User: What is the target?

Reply: It is maltose O-acetyltransferase from Paraglaciecola, possibly just one domain of it. The binder is a nanobody.

User: Here are the starting sequences.

Target: MSGKAQHNFSDLDVPIKEQGGTFEKIIIGQNCWVGNGAMIMANIGSDCIVGAGSVVISDVPERSIVAGNPAKVIGTRK

Nanobody: QVQLVESGGGLVQAGGSLRLACIASGRTSSIDTMAWFRQAPGKEREFVAAIRWSSGSTYYGESVKGRFTISRDNAKNTVYLQMNRLKPEDTAVYFCAAIVYETDRLGTTVSEVFWGQGTQVTVSS

Predicted complex (target, then binder):
């Protein structure tokens, strides 16, 4: 996935885990830049930058810069 | 909906090999990425390997790189994890995951992750 993500605040999806396997809906916040080839498996707050090829498996607070496999916070935005 | 069924887990001696399979069904044409994760008792879930469905590009966690190989059979909607030179540290429940990226009707980008039930891999010394 790559490019700019957008989010409307009128609805909020919450992950649901059910017996027999689980399904998670992961929200990517507004104004995020997602580098080419990034894998998004945890919620990303608004105004984040996700480095190319990053593997995001833990939730990312808003205004974070993350990169790596697994992705780690390497900076913040203001 | 995507449903995932793992198989191939079991008990193996250190240095041995094991091949896991994950069969996807349902809306399989929407899958962007298939992946394997693992979780050992008392530890957080760890990324193992992933393959982009369209391109075949592969990704590996550092602890398994060089020993594990992820591959796919698109005709069978199946992904495999070949695990070689297994170590006791590889003991875990291995989960298959399928990742679908969608944009909802409000323009919000979401990642939908579907998980299997997991298969136990035990590596004895």
């Amino acid at each position: 996935m790559s490019g700019k993500a957008q989010h409307n605040f009128s609805d909020l999806d919450v992950p649901i885990k059910e017996q027999g396997g689980t399904f998670e809906k992961i929200i990517i916040g507004q104004n995020c830049w997602v580098g080419n080839g990034a894998m998004i498996m945890a919620n990303i707050g608004s105004d984040c930058i996700v480095g190319a090829g990053s593997v995001v498996i833990s939730d990312v607070p808003e205004r974070s810069i993350v990169a790596g496999n697994p992705a780690k916070v390497i900076g913040t935005r203001k | 909906q995507v449903q995932l069924v793992e198989s191939g887990g079991g008990l193996v001696q250190a240095g041995g090999s094991l091949r896991l399979a994950c069969i996807a069904s349902g809306r399989t044409s929407s899958i962007d990425t298939m992946a394997w994760f693992r979780q050992a008792p008392g530890k957080e879930r760890e990324f193992v390997a992933a393959i982009r469905w369209s391109s075949g590009s592969t990704y590996y966690g550092e602890s398994v790189k060089g020993r594990f190989t992820i591959s796919r059979d698109n005709a069978k909607n199946t992904v495999y994890l070949q695990m070689n030179r297994l170590k006791p540290e590889d003991t875990a429940v291995y989960f298959c995951a399928a990742i679908v990226y969608e944009t909802d009707r409000l323009g919000t980008t979401v990642s939908e992750v579907f998980w299997g039930q997991g298969t136990q891999v035990t590596v004895s010394s």

Where do they meet?

Reply: The nanobody's CDR3 runs along the target's Thr22 to Ile28, pairing backbone to backbone. Framework and CDR residues cover a hydrophobic patch formed by the target's Met39, Ile40, Met41, Val55 and Ile57, near Asn69. Numbering is sequential along each chain, with no antibody scheme. All structures and binding outcomes here are computed, and none of these nanobodies has been made or measured.

User: Ser111 to Gly, in CDR3. The serine pairs with the backbone of the target's Ile26, touches Ile26 and Ile40, and hydrogen bonds to Ile40's backbone. True or false: this variant and the running best, our starting design, bind about equally?

Reply: True, as predicted, so the start stays. The pose shifts and glycine keeps only the backbone pairing, which suggests the serine side chain is dispensable.

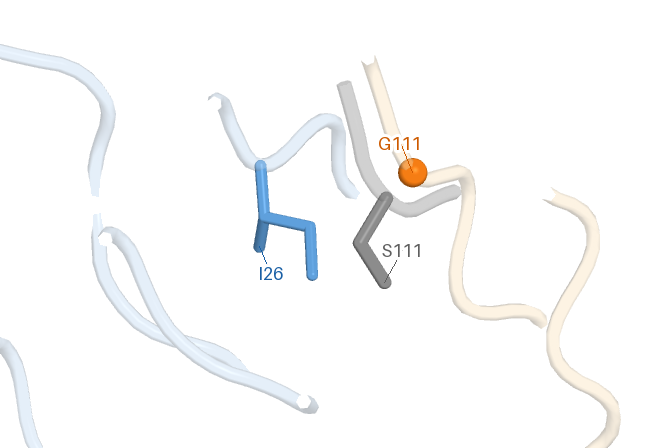
Ser111 to Gly by the target's Ile26, with old side chains gray, new ones orange and target residues blue. Each close-up shows one of several predicted models, with close polar atoms joined by dashes; the text counts only contacts that most of the models share.

User: Ile99 to Met with Tyr101 to Val, both in CDR3. Ile99 touches the target's Met41, while Tyr101 lies against Ile40 and hydrogen bonds to its backbone. How would you characterise the outcome?

Reply: Predicted binding is impaired, and the variant has no reliable placement. Valine cannot make the tyrosine's side-chain hydrogen bond, but either substitution could be responsible.

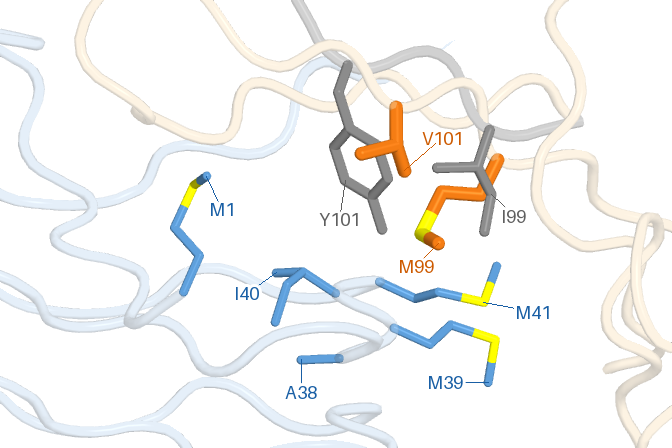
Ile99 to Met and Tyr101 to Val near the target's Met39, Ile40 and Met41.

User: Tyr101 to Lys with Val110 to Leu. Tyr101 holds the target's Ile40, and Val110, also in CDR3, touches Lys25. Better, worse or the same?

Reply: Worse, by prediction, again without a dependable pose. Lysine may be a poor stand-in for a ring against hydrophobic Ile40, though the leucine's effect cannot be separated out.

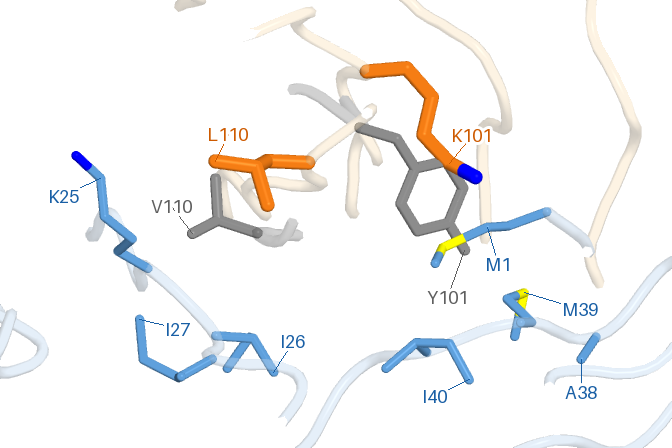
Tyr101 to Lys and Val110 to Leu near the target's Lys25, Ile26 and Ile40.

User: Say we put Ser57 to Leu into CDR2, where the serine has no steady target contact. Gain, loss or no real change?

Reply: A predicted gain, and this becomes the running best. Leucine makes no steady contact either, so the contacts do not explain it.

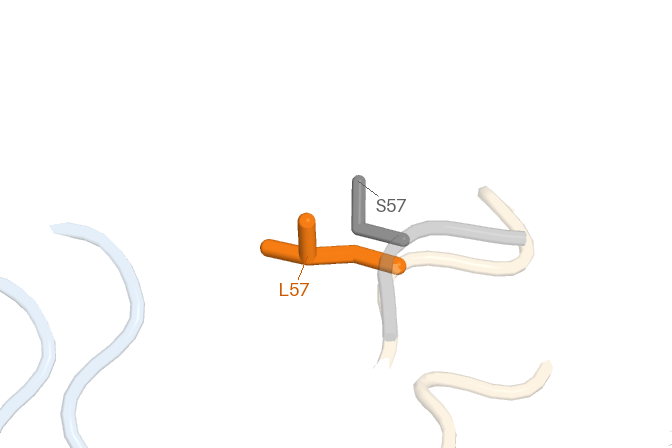
Ser57 to Leu, with no target residue close enough to be drawn.

User: Glu112 to Trp, in CDR3. The glutamate touches the target's Phe23. Tag it better, worse or tie.

Reply: Better in the predictions, so Trp112 joins Leu57 in the running best. It lies across the target's Phe23, Glu24 and Lys25. The broad ring probably covers more of this strand, and it also removes a negative charge near Glu24.

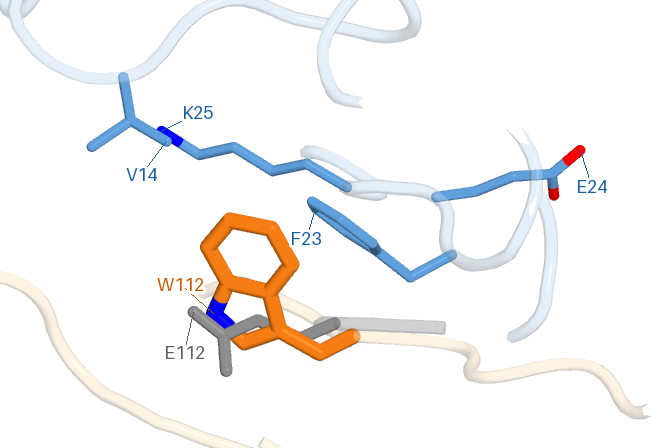
Glu112 to Trp beside the target's Phe23, Glu24 and Lys25.

User: Leu106 to Pro with Thr108 to Pro, in CDR3. Leu106 has no steady contact, and Thr108 touches the target's His7. The claim is that binding stays about equal. True or false?

Reply: False; predicted binding is far worse, and no convincing pose emerges. Proline restricts the backbone and lacks an amide hydrogen, so the pair may distort the loop just before it meets the target's strand.

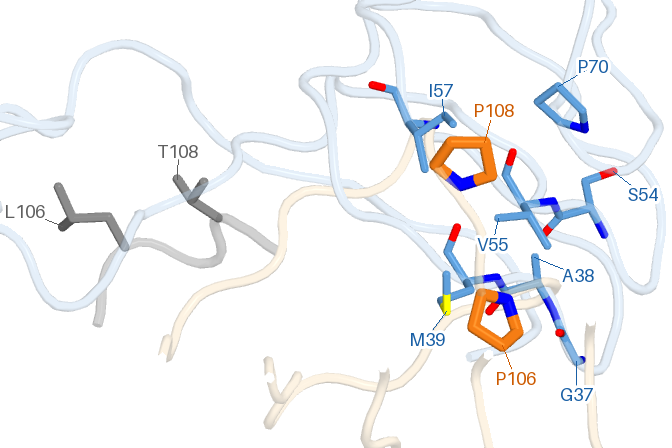
Leu106 to Pro and Thr108 to Pro, shown with the target's Met39, Val55 and Ile57.

User: Characterise Asp32 to Tyr with Tyr101 to Ser. Asp32, in CDR1, has no steady contact. Tyr101 now touches the target's Met1 as well as Ile40, and keeps its hydrogen bond.

Reply: Predicted binding is severely impaired, and the placement is uncertain. Serine likely cannot reach as far as tyrosine. Every replacement of Tyr101 so far loses the pose, which implicates it, although each comes with another substitution.

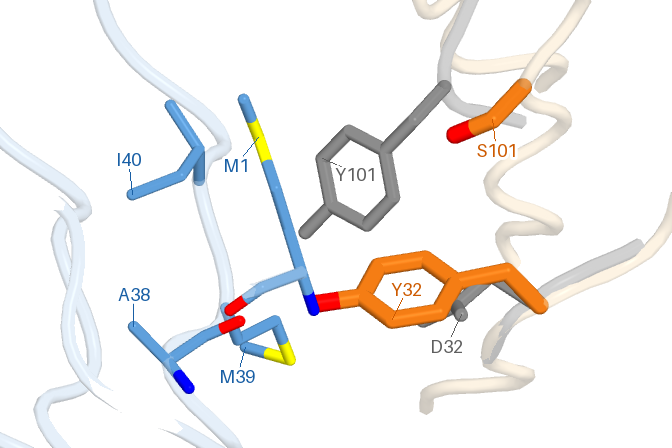
Asp32 to Tyr and Tyr101 to Ser near the target's Met1, Met39 and Ile40.

User: Val110 to Ala, where the valine rests against the target's Lys25. Is that better, worse or the same?

Reply: Worse, as modelled. Alanine still touches Lys25, so the contacts give no clear reason. It may cover less of the lysine, or favor an extended backbone less than valine does.

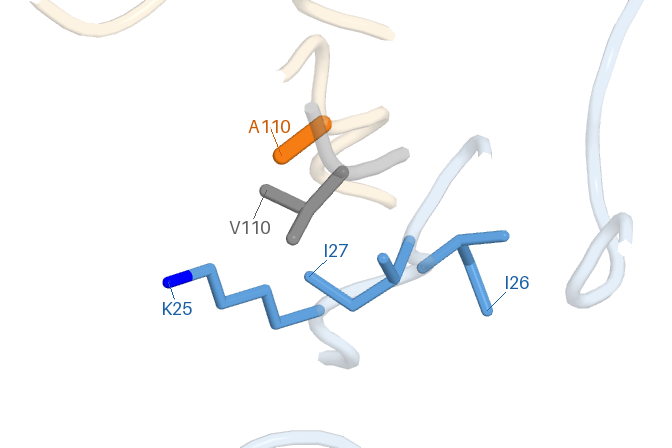
Val110 to Ala beside the target's Lys25, Ile26 and Ile27.

User: Suppose we combine Arg52 to Lys, in CDR2, with Ser111 to Gly. Arg52 only grazes the target's Met1, Gly37 and Ala38, and Ser111 still contacts Ile26 and Ile40. Gain, loss or no real change?

Reply: A computed gain, and both are carried forward. In a shifted pose, Lys52 sits against the target's Gly37 and hydrogen bonds to Ala38's backbone, while Gly111 keeps the pairing with Ile26. The firmer CDR2 contact may help, but Gly111's earlier tie was in a different background, so neither earns sole credit.

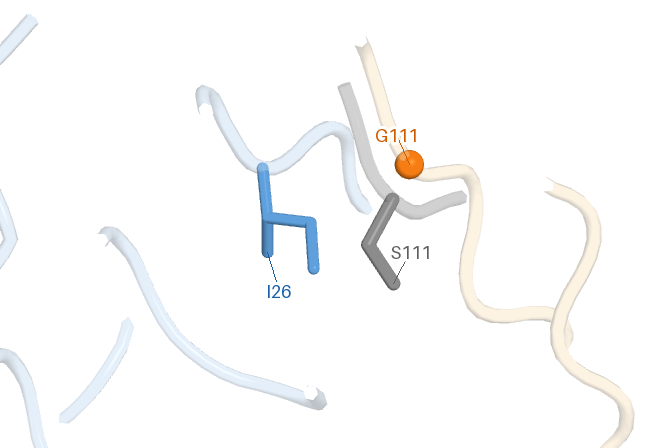
Ser111 to Gly, one of this variant's substitutions, beside the target's Ile26.

User: Ile99 to Tyr. The isoleucine now touches the target's Met39 and Met41. Better, worse or tie?

Reply: Worse, according to the predictions. Tyrosine contacts the target's Ile26 and Met41, and the pose moves. The binder's Phe47 trades Met39 for Met41, Ala50 gains Met41 and Lys52 gains Met39, but Phe37 loses Ile57 and Val113 loses Met41. The larger ring seems to force a rearrangement that costs more than it returns.

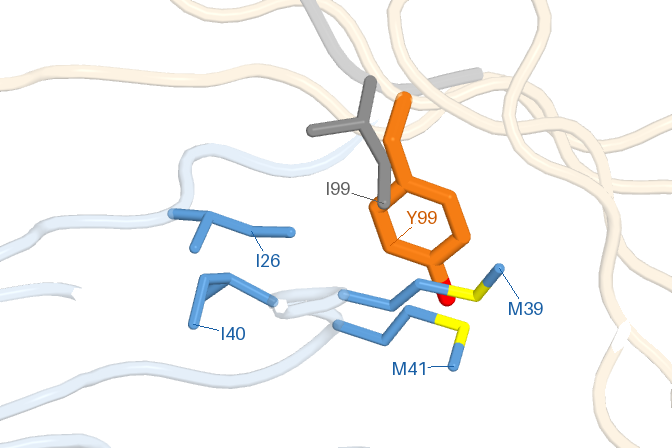
Ile99 to Tyr among the target's Ile26, Met39, Ile40 and Met41.

User: Trp112 to Arg. The tryptophan lies against the target's Phe23 and Lys25. This variant binds about as well as the running best: true or false?

Reply: False; it is expected to bind far worse. Arginine keeps only Phe23, the pose shifts, and the binder's Lys52 leaves the target's Gly37. A positive charge near Lys25 may be unwelcome, and neither charged residue seen here matches the broad aromatic ring.

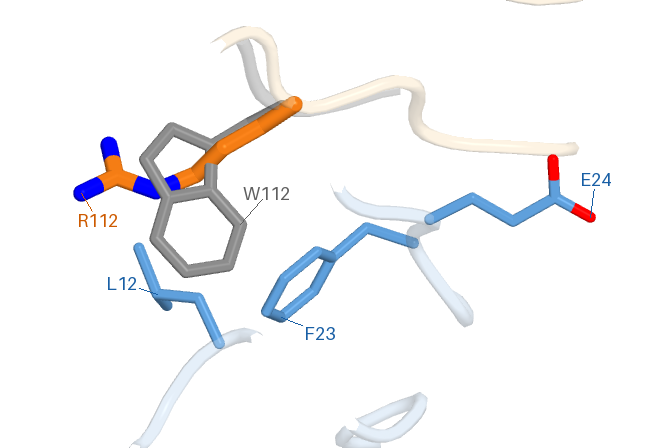
Trp112 to Arg near the target's Leu12, Phe23 and Glu24.

User: Characterise Thr33 to Asn, in CDR1, with Val110 to Asn. Thr33 touches the target's Met39, and Val110 its Lys25.

Reply: Impaired binding is predicted. Asn33 keeps Met39, but Asn110 only brushes Lys25. As the pose shifts, the binder's Thr109 loses its backbone pairing with Ile28, Lys52 loses Gly37 and Ile99 loses Met39. Asparagine may loosen the paired strand, though either substitution could contribute.

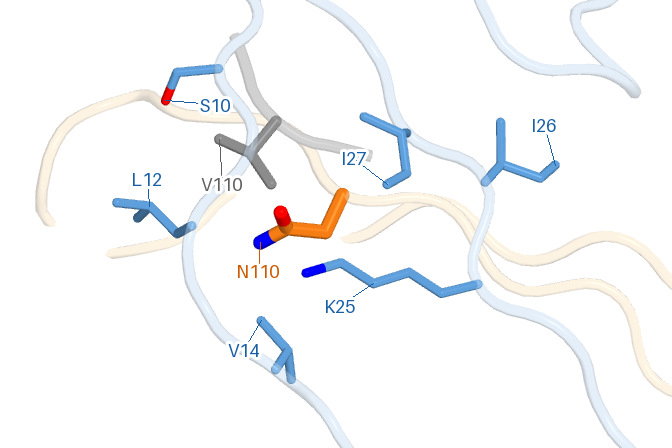
Val110 to Asn, one of this variant's substitutions, near the target's Lys25, Ile26 and Ile27.

User: Tyr59 to Gln, in CDR2, with Ile99 to Tyr. Tyr59 touches the target's Gly37 and Val55 and hydrogen bonds to Gly37's backbone. Ile99 touches Met39 and Met41. Better, worse or the same?

Reply: Better, by prediction, and both enter the running best. Gln59 contacts the target's Met39 and Val55, and hydrogen bonds to Asn69 and the backbone of Gly53. Tyr99 again meets Ile26 and Met41, with a similar repacking of the binder's Phe47, Ala50 and Lys52, while Thr33 leaves Met39 and Phe37 leaves Ile57.

Since Tyr99 alone hurts the same design, Gln59 makes the difference. Its slimmer, polar side chain plausibly anchors the shifted pose.

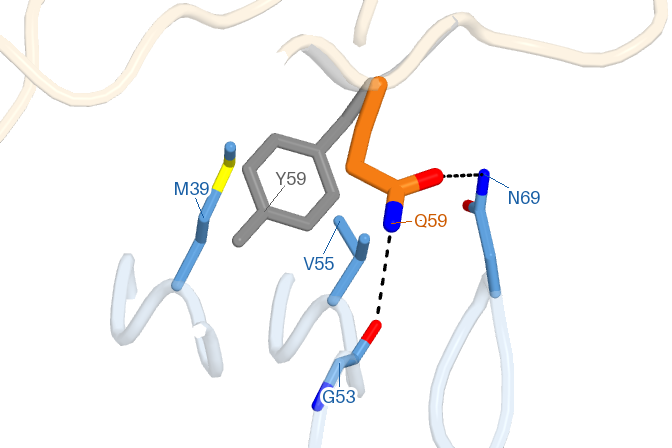
Tyr59 to Gln, one of this variant's substitutions, among the target's Met39, Gly53, Val55 and Asn69.

User: Say we make Val113 to Tyr, in CDR3. The valine pairs with the backbone of the target's Glu24 and touches Glu24 and Ile26. Gain, loss or no real change?

Reply: A large predicted loss. Tyrosine keeps the same contacts, so they do not account for it. The ring may be too bulky for this spot.

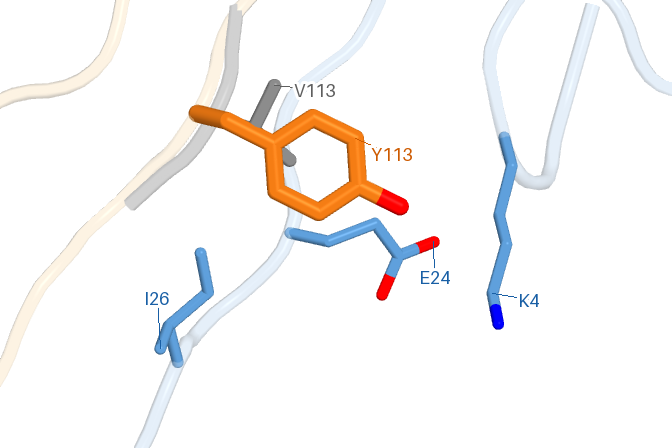
Val113 to Tyr near the target's Lys4, Glu24 and Ile26.

User: Lys52 to Arg with Val110 to Tyr. Lys52 touches the target's Gly37 and Met39 and hydrogen bonds to Ala38's backbone; Val110 touches Lys25. Better, worse or tie?

Reply: A predicted tie, so the running best stays. Arg52 keeps only the hydrogen bond, and Tyr110 leaves the target's Lys25 to skim Asp11. Neither lysine nor valine looks indispensable, though opposing effects could be cancelling.

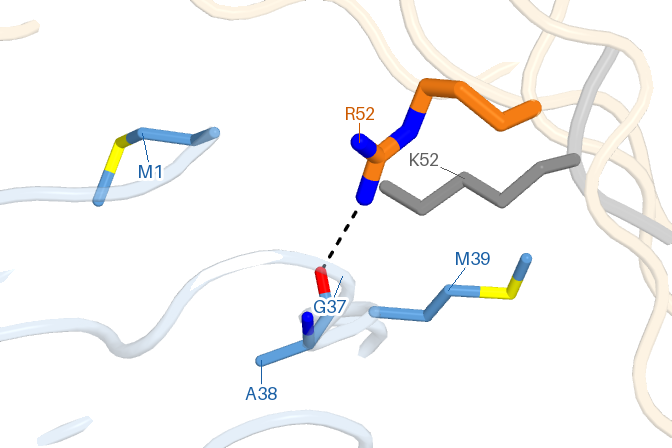
Lys52 to Arg, one of this variant's substitutions, near the target's Gly37, Ala38 and Met39.

User: Ala50 to Ile, in CDR2. The alanine touches the target's Met39 and Met41. True or false: binding stays about equal?

Reply: False; modelled binding is far worse. Isoleucine touches both methionines, but the pose shifts. The binder's Thr109 pairs with Ile28 again, while Tyr101 loses its packing against Ile40 and Trp112 loses Glu24. The added bulk probably pushes a snug interface out of position.

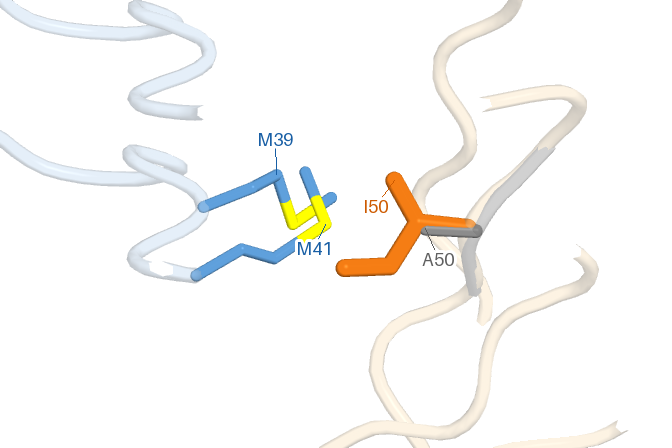
Ala50 to Ile against the target's Met39 and Met41.

User: Characterise Tyr99 to Thr with Phe114 to Trp, both in CDR3. Tyr99 contacts the target's Ile26 and Met41, and Phe114 its Phe23.

Reply: Predicted binding is impaired. Trp114 keeps Phe23, but Thr99 hardly reaches Ile40 and Met41. In the shifted pose, the binder's Phe47 and Ala50 lose Met41 and Trp112 loses Glu24, although Thr33 gains Met39, Ala35 gains Met41 and Thr108 hydrogen bonds to Gln30. Threonine may leave a gap, but the tryptophan could share the blame.

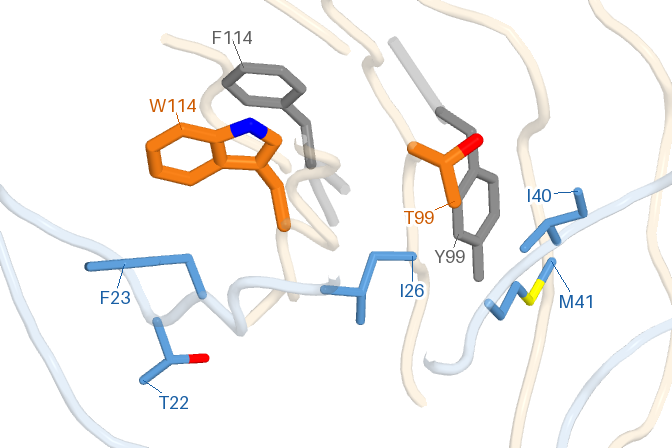
Tyr99 to Thr and Phe114 to Trp near the target's Phe23, Ile26 and Met41.

User: Tyr99 to Phe, again at the target's Ile26 and Met41. Better, worse or the same?

Reply: About the same in the predictions, so Tyr99 stays. Phenylalanine keeps both contacts, and the binder's Thr108 gains a hydrogen bond to the target's Gln30. The ring appears to do the work without the hydroxyl.

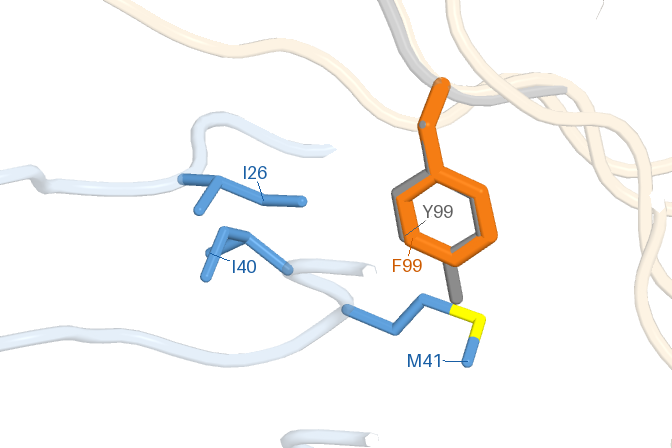
Tyr99 to Phe beside the target's Ile26, Ile40 and Met41.

User: Which design is best overall?

Reply: The one carrying Lys52, Leu57, Gln59, Tyr99, Gly111 and Trp112. It is predicted to bind far better than the start, with a confidently modelled interface in which Leu57 now touches the target's Gly37 and Met39.

Final nanobody: QVQLVESGGGLVQAGGSLRLACIASGRTSSIDTMAWFRQAPGKEREFVAAIKWSSGLTQYGESVKGRFTISRDNAKNTVYLQMNRLKPEDTAVYFCAAYVYETDRLGTTVGWVFWGQGTQVTVSS

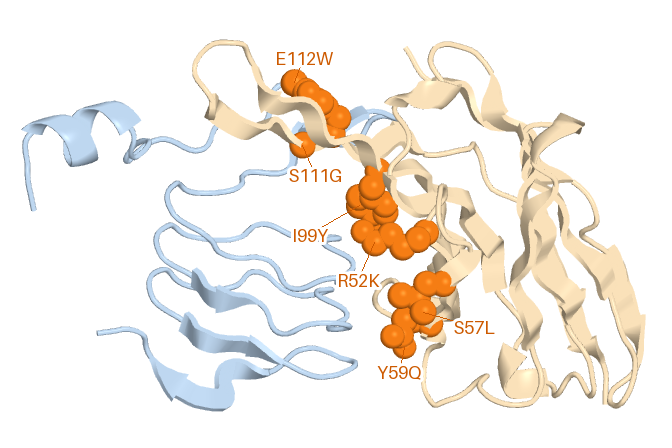
The final complex, with the target pale blue, the binder pale orange and side chains that differ from the start as orange spheres.

User: What does this target want from a binder?

Reply: The predictions favor a CDR3 that pairs with the backbone of the target's Thr22, Glu24 and Ile26, here through Trp115, Val113 and Gly111. Along that stretch, they favor a broad aromatic at binder position 112, over the target's Phe23 to Lys25, and compact valine at 113. Tyr101 appears important for holding the target's Ile40.

The target's Met39 and Met41 suit close hydrophobic packing from the binder's Phe37, Phe47 and a small Ala50. An aromatic ring at 99 works when accompanied by Gln59, which hydrogen bonds to the target's Gly53 and Asn69. Leucine is favored over serine at 57, and either lysine or arginine at 52 can reach the backbone of the target's Ala38.

The predictions argue against extra bulk at binder positions 50 and 113, charge at 112, alanine at 110, paired prolines at 106 and 108 and, less certainly, giving up Tyr101.